# Mutating a helical minibinder against a Bacteroidota N-acetyltransferase

The starting design is a 73-residue minibinder that lays helices 1 and 3 across the strands and neighboring loops of its target, an N-acetyltransferase from Bacteroidota.

Target sequence: MAKTSTPAPAELTELPLMDEKTTRQFVLKVGDQRARIEYDHQGDRIFLTRTDVPKQLADCDAHRVLTEKTLSHVEAQKLKLIPLCPKVKDFLRQNPAWQRLLLKGVQLR

Starting binder: NFEEEQREQEEEERKIEKVLIQMFADVDGDDLNKAELKKMKKRLKKYLDRDISPKQKEFIEDIMDMIEEALKQ

The predicted pose of the binder on its target:
């Protein structure tokens, strides 16, 4: 931390979302850290099962950028979303426009 | 040791998760008749008797709600 600064939001937005299919996860690599969302992709449905954002990235926008890029990818692939992960559910509650991706009938308890 | 126990619990949680995702997919696919839906409901209730995470409990409840809605049709 002492020799590195928190990346600006614009810098994070420029990072590519990596789709690691072998381990079934979307990854945002920020320096030597990995923020990731695990998934299970079944036909035209995708389950987002776990989110892991290292604490080294907790004070920057890595979680927001990772989640937004993931949801944009889901929309671009025309997939219907089933969020299992509490962090993704919280994000959808706080950003309700993204709820358009939810599989019809899915509730955010 | 504690780390080994945590790894074993996570592996079991992931195995249960895959089963639950398949059950969700089966109900969502709308190919189950009422008898099959009721049977699946009983299977899901048995999972509630196990030591499962709050996340998995919530997902089971979601699948149960889907089954109840399907049974109304």
């Amino acid at each position: 931390m002492a020799k590195t600064s928190t990346p600006a939001p614009a810098e994070l937005t420029e990072l590519p979302l990596m789709d690691e299919k072998t381990t079934r996860q979307f990854v945002l690599k920020v320096g030597d850290q990995r923020a990731r969302i695990e998934y299970d992709h079944q036909g035209d449905r995708i389950f987002l099962t776990r989110t892991d954002v290292p604490k080294q990235l907790a004070d920057c926008d890595a979680h927001r950028v990772l989640t937004e890029k993931t949801l944009s990818h889901v929309e671009a692939q025309k997939l219907k979303l089933i969020p299992l992960c509490p962090k993704v559910k919280d994000f959808l509650r706080q950003n309700p426009a993204w709820q358009r991706l939810l599989l019809k009938g899915v509730q955010l308890r | 040791n504690f780390e080994e126990e945590q790894r074993e619990q996570e592996e079991e949680e992931r195995k249960i998760e895959k089963v639950l995702i398949q059950m969700f997919a089966d109900v969502d696919g709308d190919d189950l008749n009422k008898a099959e839906l009721k049977k699946m409901k009983k299977r899901l209730k048995k999972y509630l008797d196990r030591d499962i995470s709050p996340k998995q409990k919530e997902f089971i409840e979601d699948i149960m709600d889907m089954i109840e809605e399907a049974l109304k049709q």

The binder's Ile21, Phe24 and Phe59 gather around the target's Phe47, while its acidic side chains pair with the target's Arg45, Arg50, Lys89 and Arg109. All structures and outcomes here are computed, not measured. Each step mutates the working design, the best binder so far, and is compared with it.

## Ala25→Val and Asp49→Lys

Ala25, on helix 1, grazes the target's Gln42; Asp49, on helix 2, makes no lasting contact. The modelled interface improves, and both mutations enter the working design. Val25 packs against the target's Gln42 and Phe47, plausibly extending the hydrophobic center. Lys49 stays off the interface, though its contribution cannot be separated.

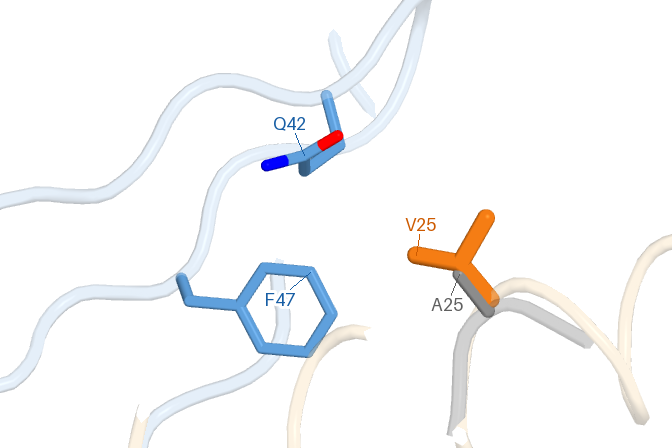
Ala25→Val beside target Gln42 and Phe47, with the old side chain gray, the new one orange and target residues blue. Dashes in these pictures mark polar contacts in a single prediction; only those that persist from model to model count as bonds in the text.

## Arg14→Pro and Lys55→Arg

Arg14, on helix 1, forms a salt bridge with the target's Glu38 and rests against Arg50. Lys55, on helix 3, hydrogen-bonds to the target's Thr49 backbone and touches Leu84. Predicted binding is much weaker. Pro14 loses its partners and may distort the helix, while Arg55 keeps only the hydrogen bond and the nearby like charge.

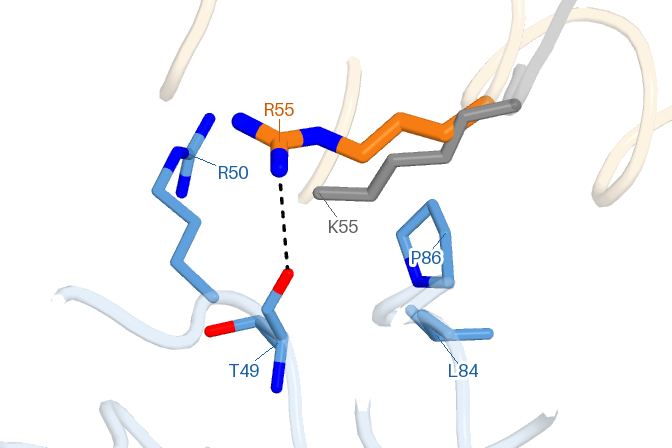
Lys55→Arg with target Thr49, Arg50 and Leu84.

## Lys18→Arg, Ile21→Phe and Glu61→Gln

Lys18 lies near the target's Arg24, Ile21 nestles against its Asp40, Phe47 and Leu84, and Glu61 makes a backbone hydrogen bond with its Arg109. The variant ranks far lower. Arg18 still faces a positive charge, Gln61 loses the bond, and Phe21 also reaches target Thr49, perhaps crowding the center.

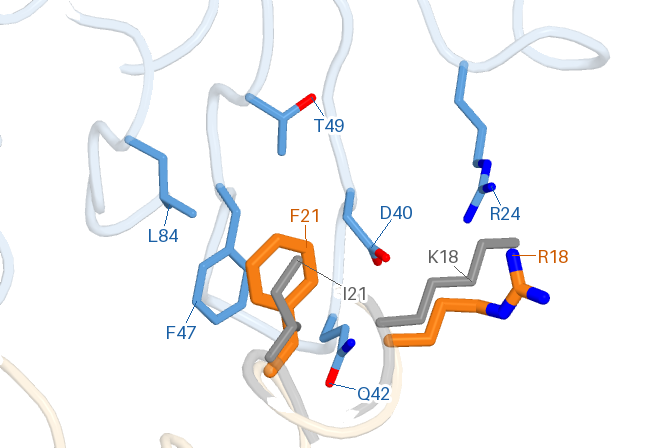
Ile21→Phe and Lys18→Arg near target Arg24, Phe47 and Leu84.

## Arg14→Glu and Asp28→Glu

Arg14 pairs with target Glu38, and Asp28, further along helix 1, with target Arg45. The modelled interface deteriorates sharply. Glu28 keeps its salt bridge and adds target Leu103, so suspicion falls on Glu14, which cannot pair with another acid.

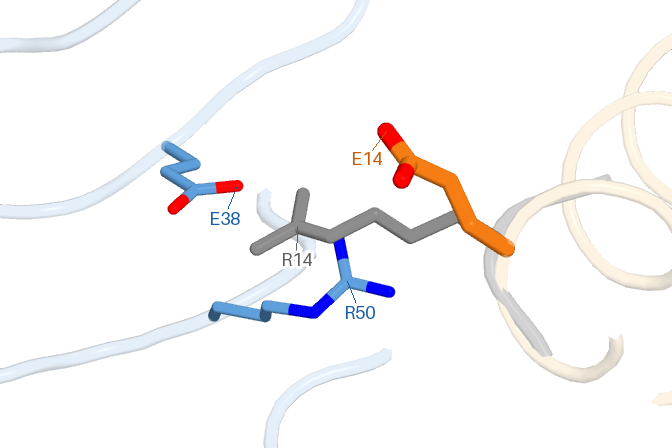
Arg14→Glu with target Glu38 and Arg50.

## Phe2→Thr, Gly29→Glu and Gln56→Asn

None of these binder positions has a steady contact with the target. Predicted binding is stronger, and all three mutations are carried forward. Only Glu29 reaches the target, joining Asp28 at Arg45. Binder Glu10 also gains a salt bridge to target Arg50, and packing around Ile21 and Val25 broadens. Better charge pairing is a likely reason, but no mutation is tested alone.

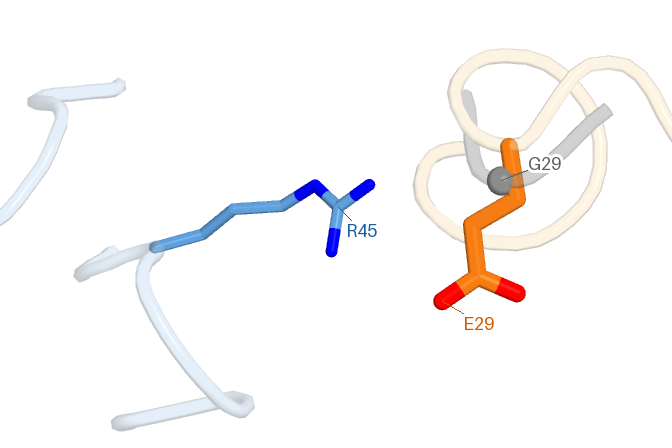
Gly29→Glu beside target Arg45.

## Phe24→Leu and Lys55→Gln

Phe24 sits against the target's Phe47, Ile82 and Leu103; Lys55 bonds to its Thr49 backbone. The ranking holds steady, so the working design stays. Leu24 gives up Leu103 but keeps the others. Gln55 preserves the hydrogen bond and Leu84 contact, suggesting that positive charge is unnecessary here.

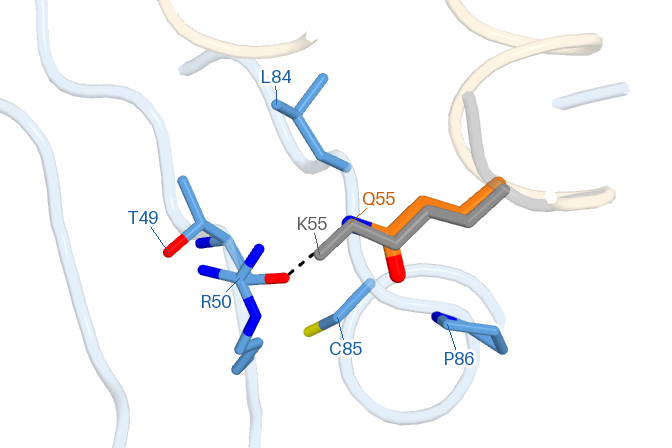
Lys55→Gln with target Thr49, Arg50 and Leu84.

## Glu17→Trp and Glu58→Tyr

Glu17 on helix 1 pairs with the target's Arg50, and Glu58 on helix 3 with its Lys89. This variant ranks far lower, and the prediction cannot place it reliably. Trading salt bridges for bulky rings could be responsible, but there are no trustworthy contacts to check.

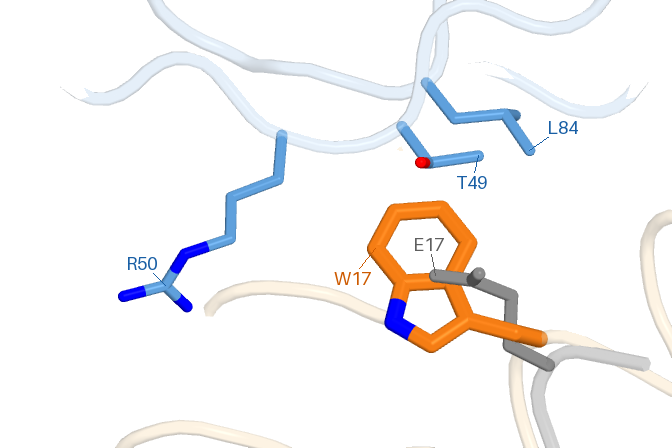
Glu17→Trp near target Thr49, Arg50 and Leu84.

## Arg14→Asn, Phe24→Leu and Asp65→Tyr

Arg14 and Asp65 form salt bridges with target Glu38 and Arg109, respectively, on either side of the central Phe24. Predicted binding weakens greatly. The binder shifts, Asn14 and Tyr65 lose touch with the target, and Leu24 retains only target Phe47. Since leucine was tolerated earlier, the lost charge pairs seem the likelier cause.

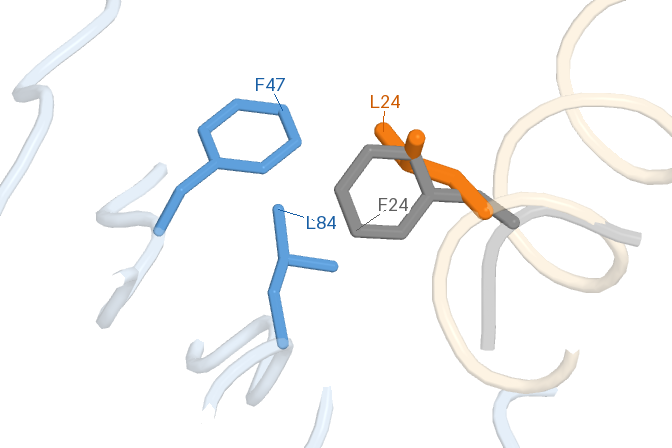
Phe24→Leu near target Phe47 and Leu84, with the two models overlaid.

## Glu12→Arg, Lys55→Gln and Asp62→Leu

Glu12 has no target partner, Lys55 bonds to target Thr49, and Asp62, on helix 3, pairs with target Arg109. The modelled interface is about as good as before, and nothing is adopted. Arg12 remains free and Gln55 keeps the bond. Leu62 moves onto target Val106, where nonpolar packing may offset the lost salt bridge.

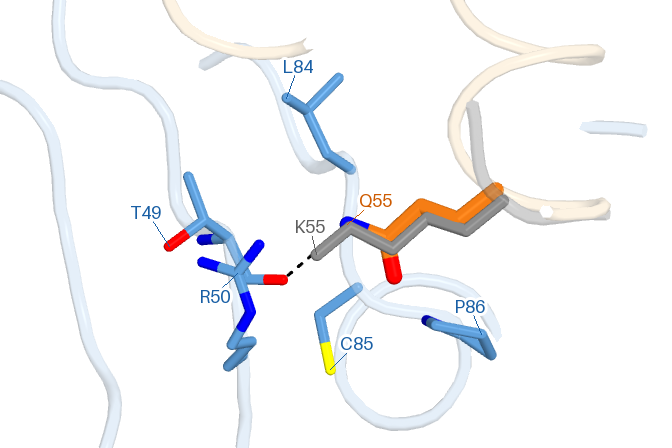
Lys55→Gln beside target Thr49 and Leu84.

## Glu10→Leu, Phe24→Leu and Glu29→Asp

Glu10 and Glu29 pair with the target's Arg50 and Arg45, while Phe24 covers its hydrophobic patch. Predicted binding is essentially unchanged, leaving the working design in place. Asp29 keeps its salt bridge and Leu24 still meets target Phe47 and Ile82. Leu10 disengages, so that outer salt bridge appears dispensable.

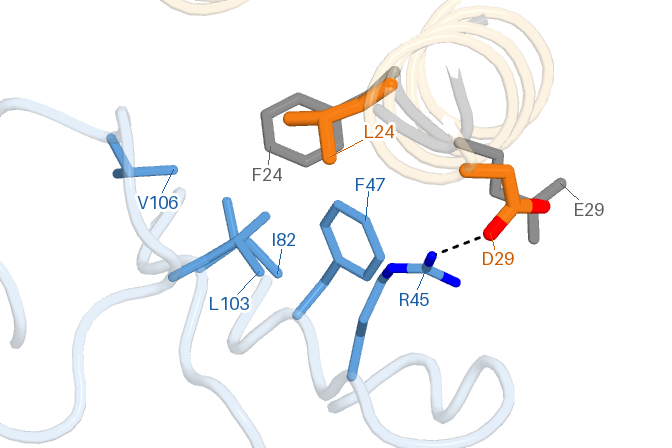
Phe24→Leu and Glu29→Asp with target Arg45, Phe47 and Ile82.

## Glu29→Asp and Glu58→Ile

Glu29 pairs with target Arg45; Glu58 pairs with target Lys89 and leans on Arg109. The variant ranks about level and is set aside. Asp29 again holds its partner, and Ile58 keeps the Arg109 packing, suggesting that the Lys89 salt bridge is optional.

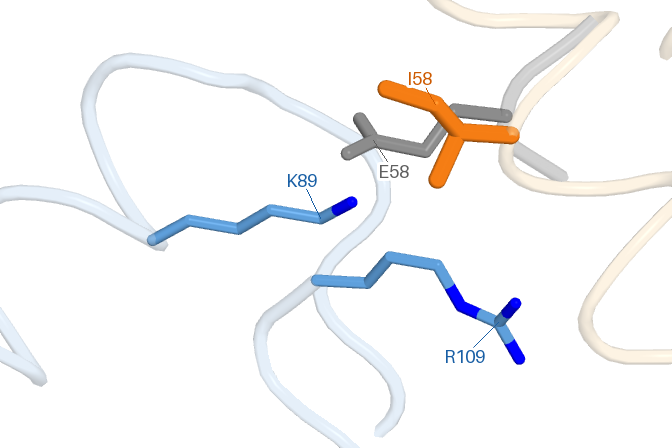
Glu58→Ile with target Lys89 and Arg109.

## Glu29→Val, Lys55→Leu and Glu61→Tyr

The old side chains make polar contacts with the target's Arg45, Thr49 and Arg109, respectively. The modelled interface deteriorates. Val29 and Tyr61 lose their salt bridges, and Leu55, unable to donate a side-chain hydrogen bond, settles against target Pro86. These losses may add up.

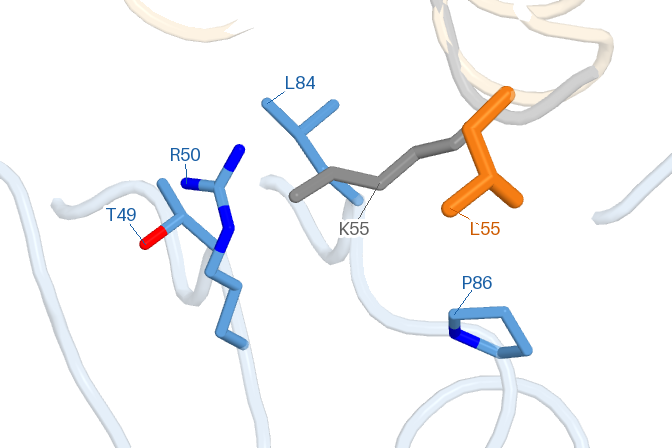
Lys55→Leu near target Thr49, Leu84 and Pro86.

## Glu10→Asp and Asp62→Glu

Glu10 pairs with the target's Arg50, and Asp62 with its Arg109. The variant ranks far lower. Asp10 loses contact, Glu62 switches to target Lys89, and the binder shifts. Both original salt bridges were lost harmlessly before, so the shift may matter more than either loss.

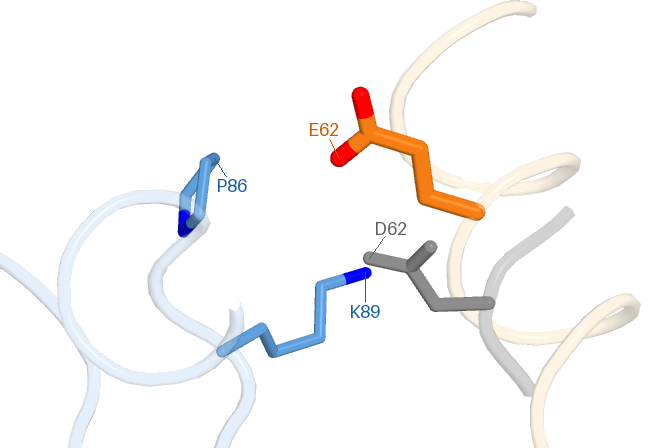
Asp62→Glu near target Pro86 and Lys89, with the two models overlaid.

## Glu58→Arg and Asp62→Gln

These helix 3 acids pair with target Lys89 and Arg109, respectively. Predicted binding stays about the same, and neither mutation is kept. Arg58 still rests on Arg109. Gln62 touches target Val106 and hydrogen-bonds to the backbone of Gly105 and Gln107, which may compensate for the missing charge pairs.

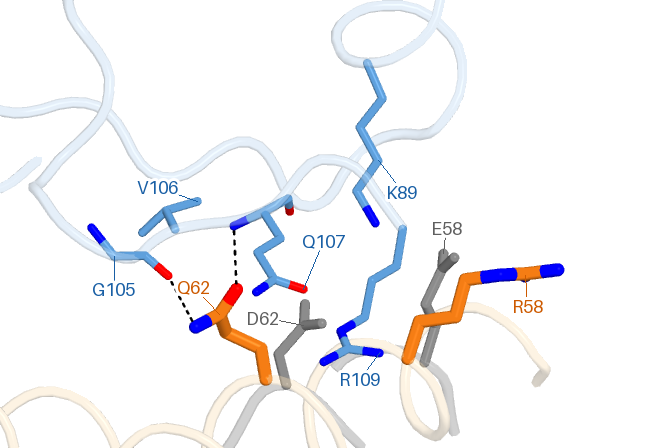
Asp62→Gln and Glu58→Arg with target Lys89, Gly105, Gln107 and Arg109.

## Asp28→Trp, Glu29→Asp and Lys55→Leu

Asp28 and Glu29 share the target's Arg45, and Lys55 bonds to its Thr49 backbone. The modelled interface deteriorates badly. Trp28 leaves Arg45 for target Leu103 and Lys104, and Leu55 again forfeits the hydrogen bond. Asp29 keeps its salt bridge and was tolerated before, which points to the other two.

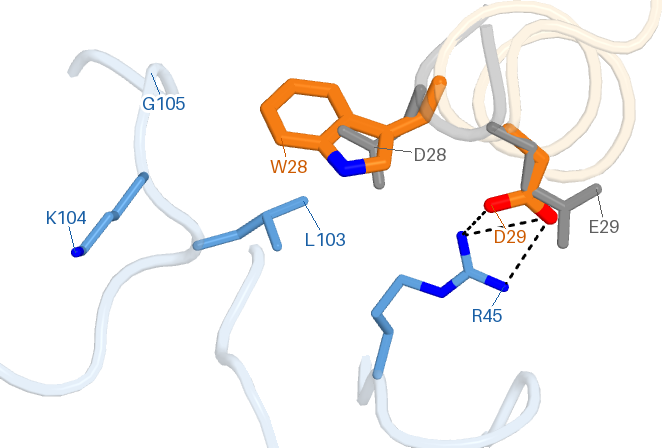
Asp28→Trp and Glu29→Asp near target Arg45, Leu103 and Lys104.

## Phe24→Trp, Glu29→Asp and Asp62→Arg

Phe24 contacts the target's Phe47, Ile82 and Leu103, while Glu29 and Asp62 pair with its Arg45 and Arg109. The variant ranks far lower, with no dependable binding position. Extra bulk at 24 and repulsion between Arg62 and target Arg109 are possible, unconfirmed explanations.

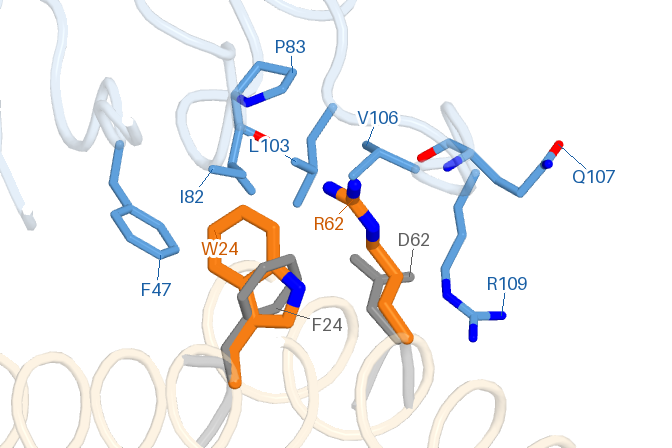
Phe24→Trp and Asp62→Arg overlaid on the working design's pose, near target Phe47, Ile82 and Arg109.

## Ile21→Val and Asp28→Arg

Ile21 lies against target Phe47 and Leu84, and Asp28 pairs with target Arg45. Predicted binding is much weaker. The binder docks differently, with Arg28 at target Asp40 and Thr49 and Val21 only brushing the hydrophobic patch. Charge reversal beside Arg45 and thinner central packing could both contribute.

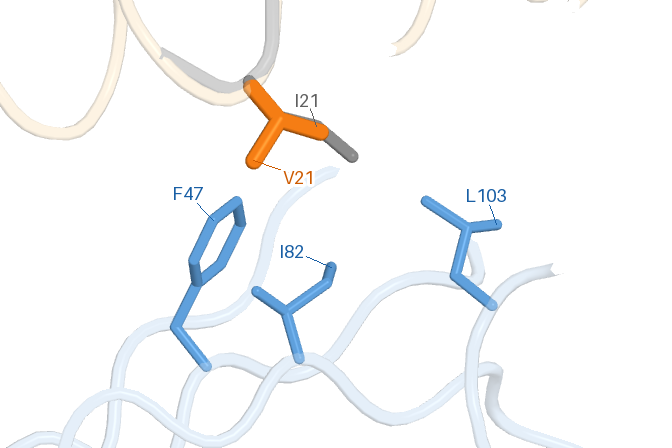
Ile21→Val near target Phe47, Ile82 and Leu103, with the two models overlaid.

## Phe24→Trp and Glu61→Val

Phe24 occupies the hydrophobic patch, and Glu61 holds target Arg109 through a salt bridge and a backbone hydrogen bond. The variant ranks lower. Trp24 keeps its neighbors and reaches target Arg45, which binder Val25 no longer touches, while Val61 loses both bonds. Either crowding or that loss could explain the decline.

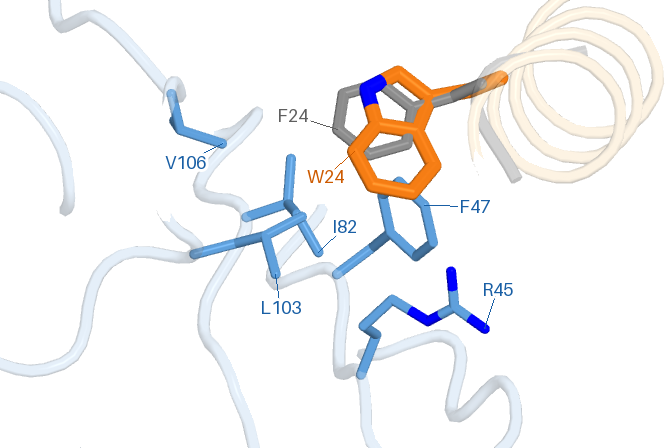
Phe24→Trp with target Arg45, Phe47, Ile82 and Leu103.

## What the predictions favor

The best design carries Phe2→Thr, Ala25→Val, Gly29→Glu, Asp49→Lys and Gln56→Asn. It ranks above the start and has a confidently predicted interface.

Final binder: NTEEEQREQEEEERKIEKVLIQMFVDVDEDDLNKAELKKMKKRLKKYLKRDISPKNKEFIEDIMDMIEEALKQ

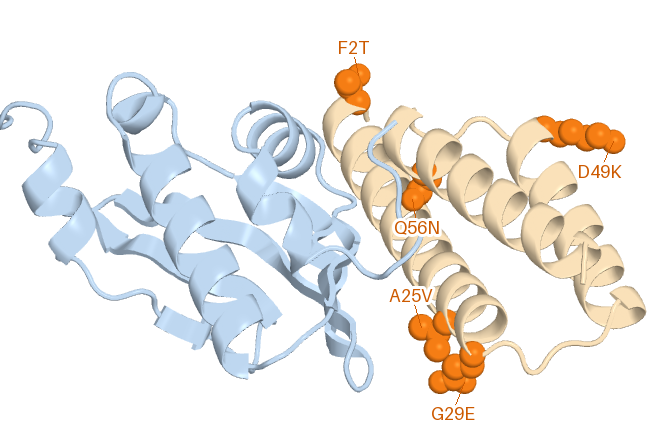
The final complex, target pale blue and binder pale orange, with side chains that differ from the start as orange spheres.

The predictions favor a hydrophobic center around the target's Phe47, Ile82 and Leu84, supplied by binder Ile21, Phe24 (or leucine), Val25 and Phe59. Around it, they favor Arg14 facing target Glu38, Glu17 facing Arg50, Asp28 and an acid at 29 facing Arg45, and Glu61 and Asp65 facing Arg109. Binder position 55 suits lysine or glutamine, which bond to the target's Thr49 backbone while touching Leu84. Positions 10, 58 and 62 accept some substitutions, though not all.

Because the mutations came in groups, individual preferences remain inferences. The modelled results argue against replacing Arg14, Asp28 or Glu61, resizing Ile21, placing tryptophan at 24 or leucine at 55, and trading the binder's salt bridges for bulky rings.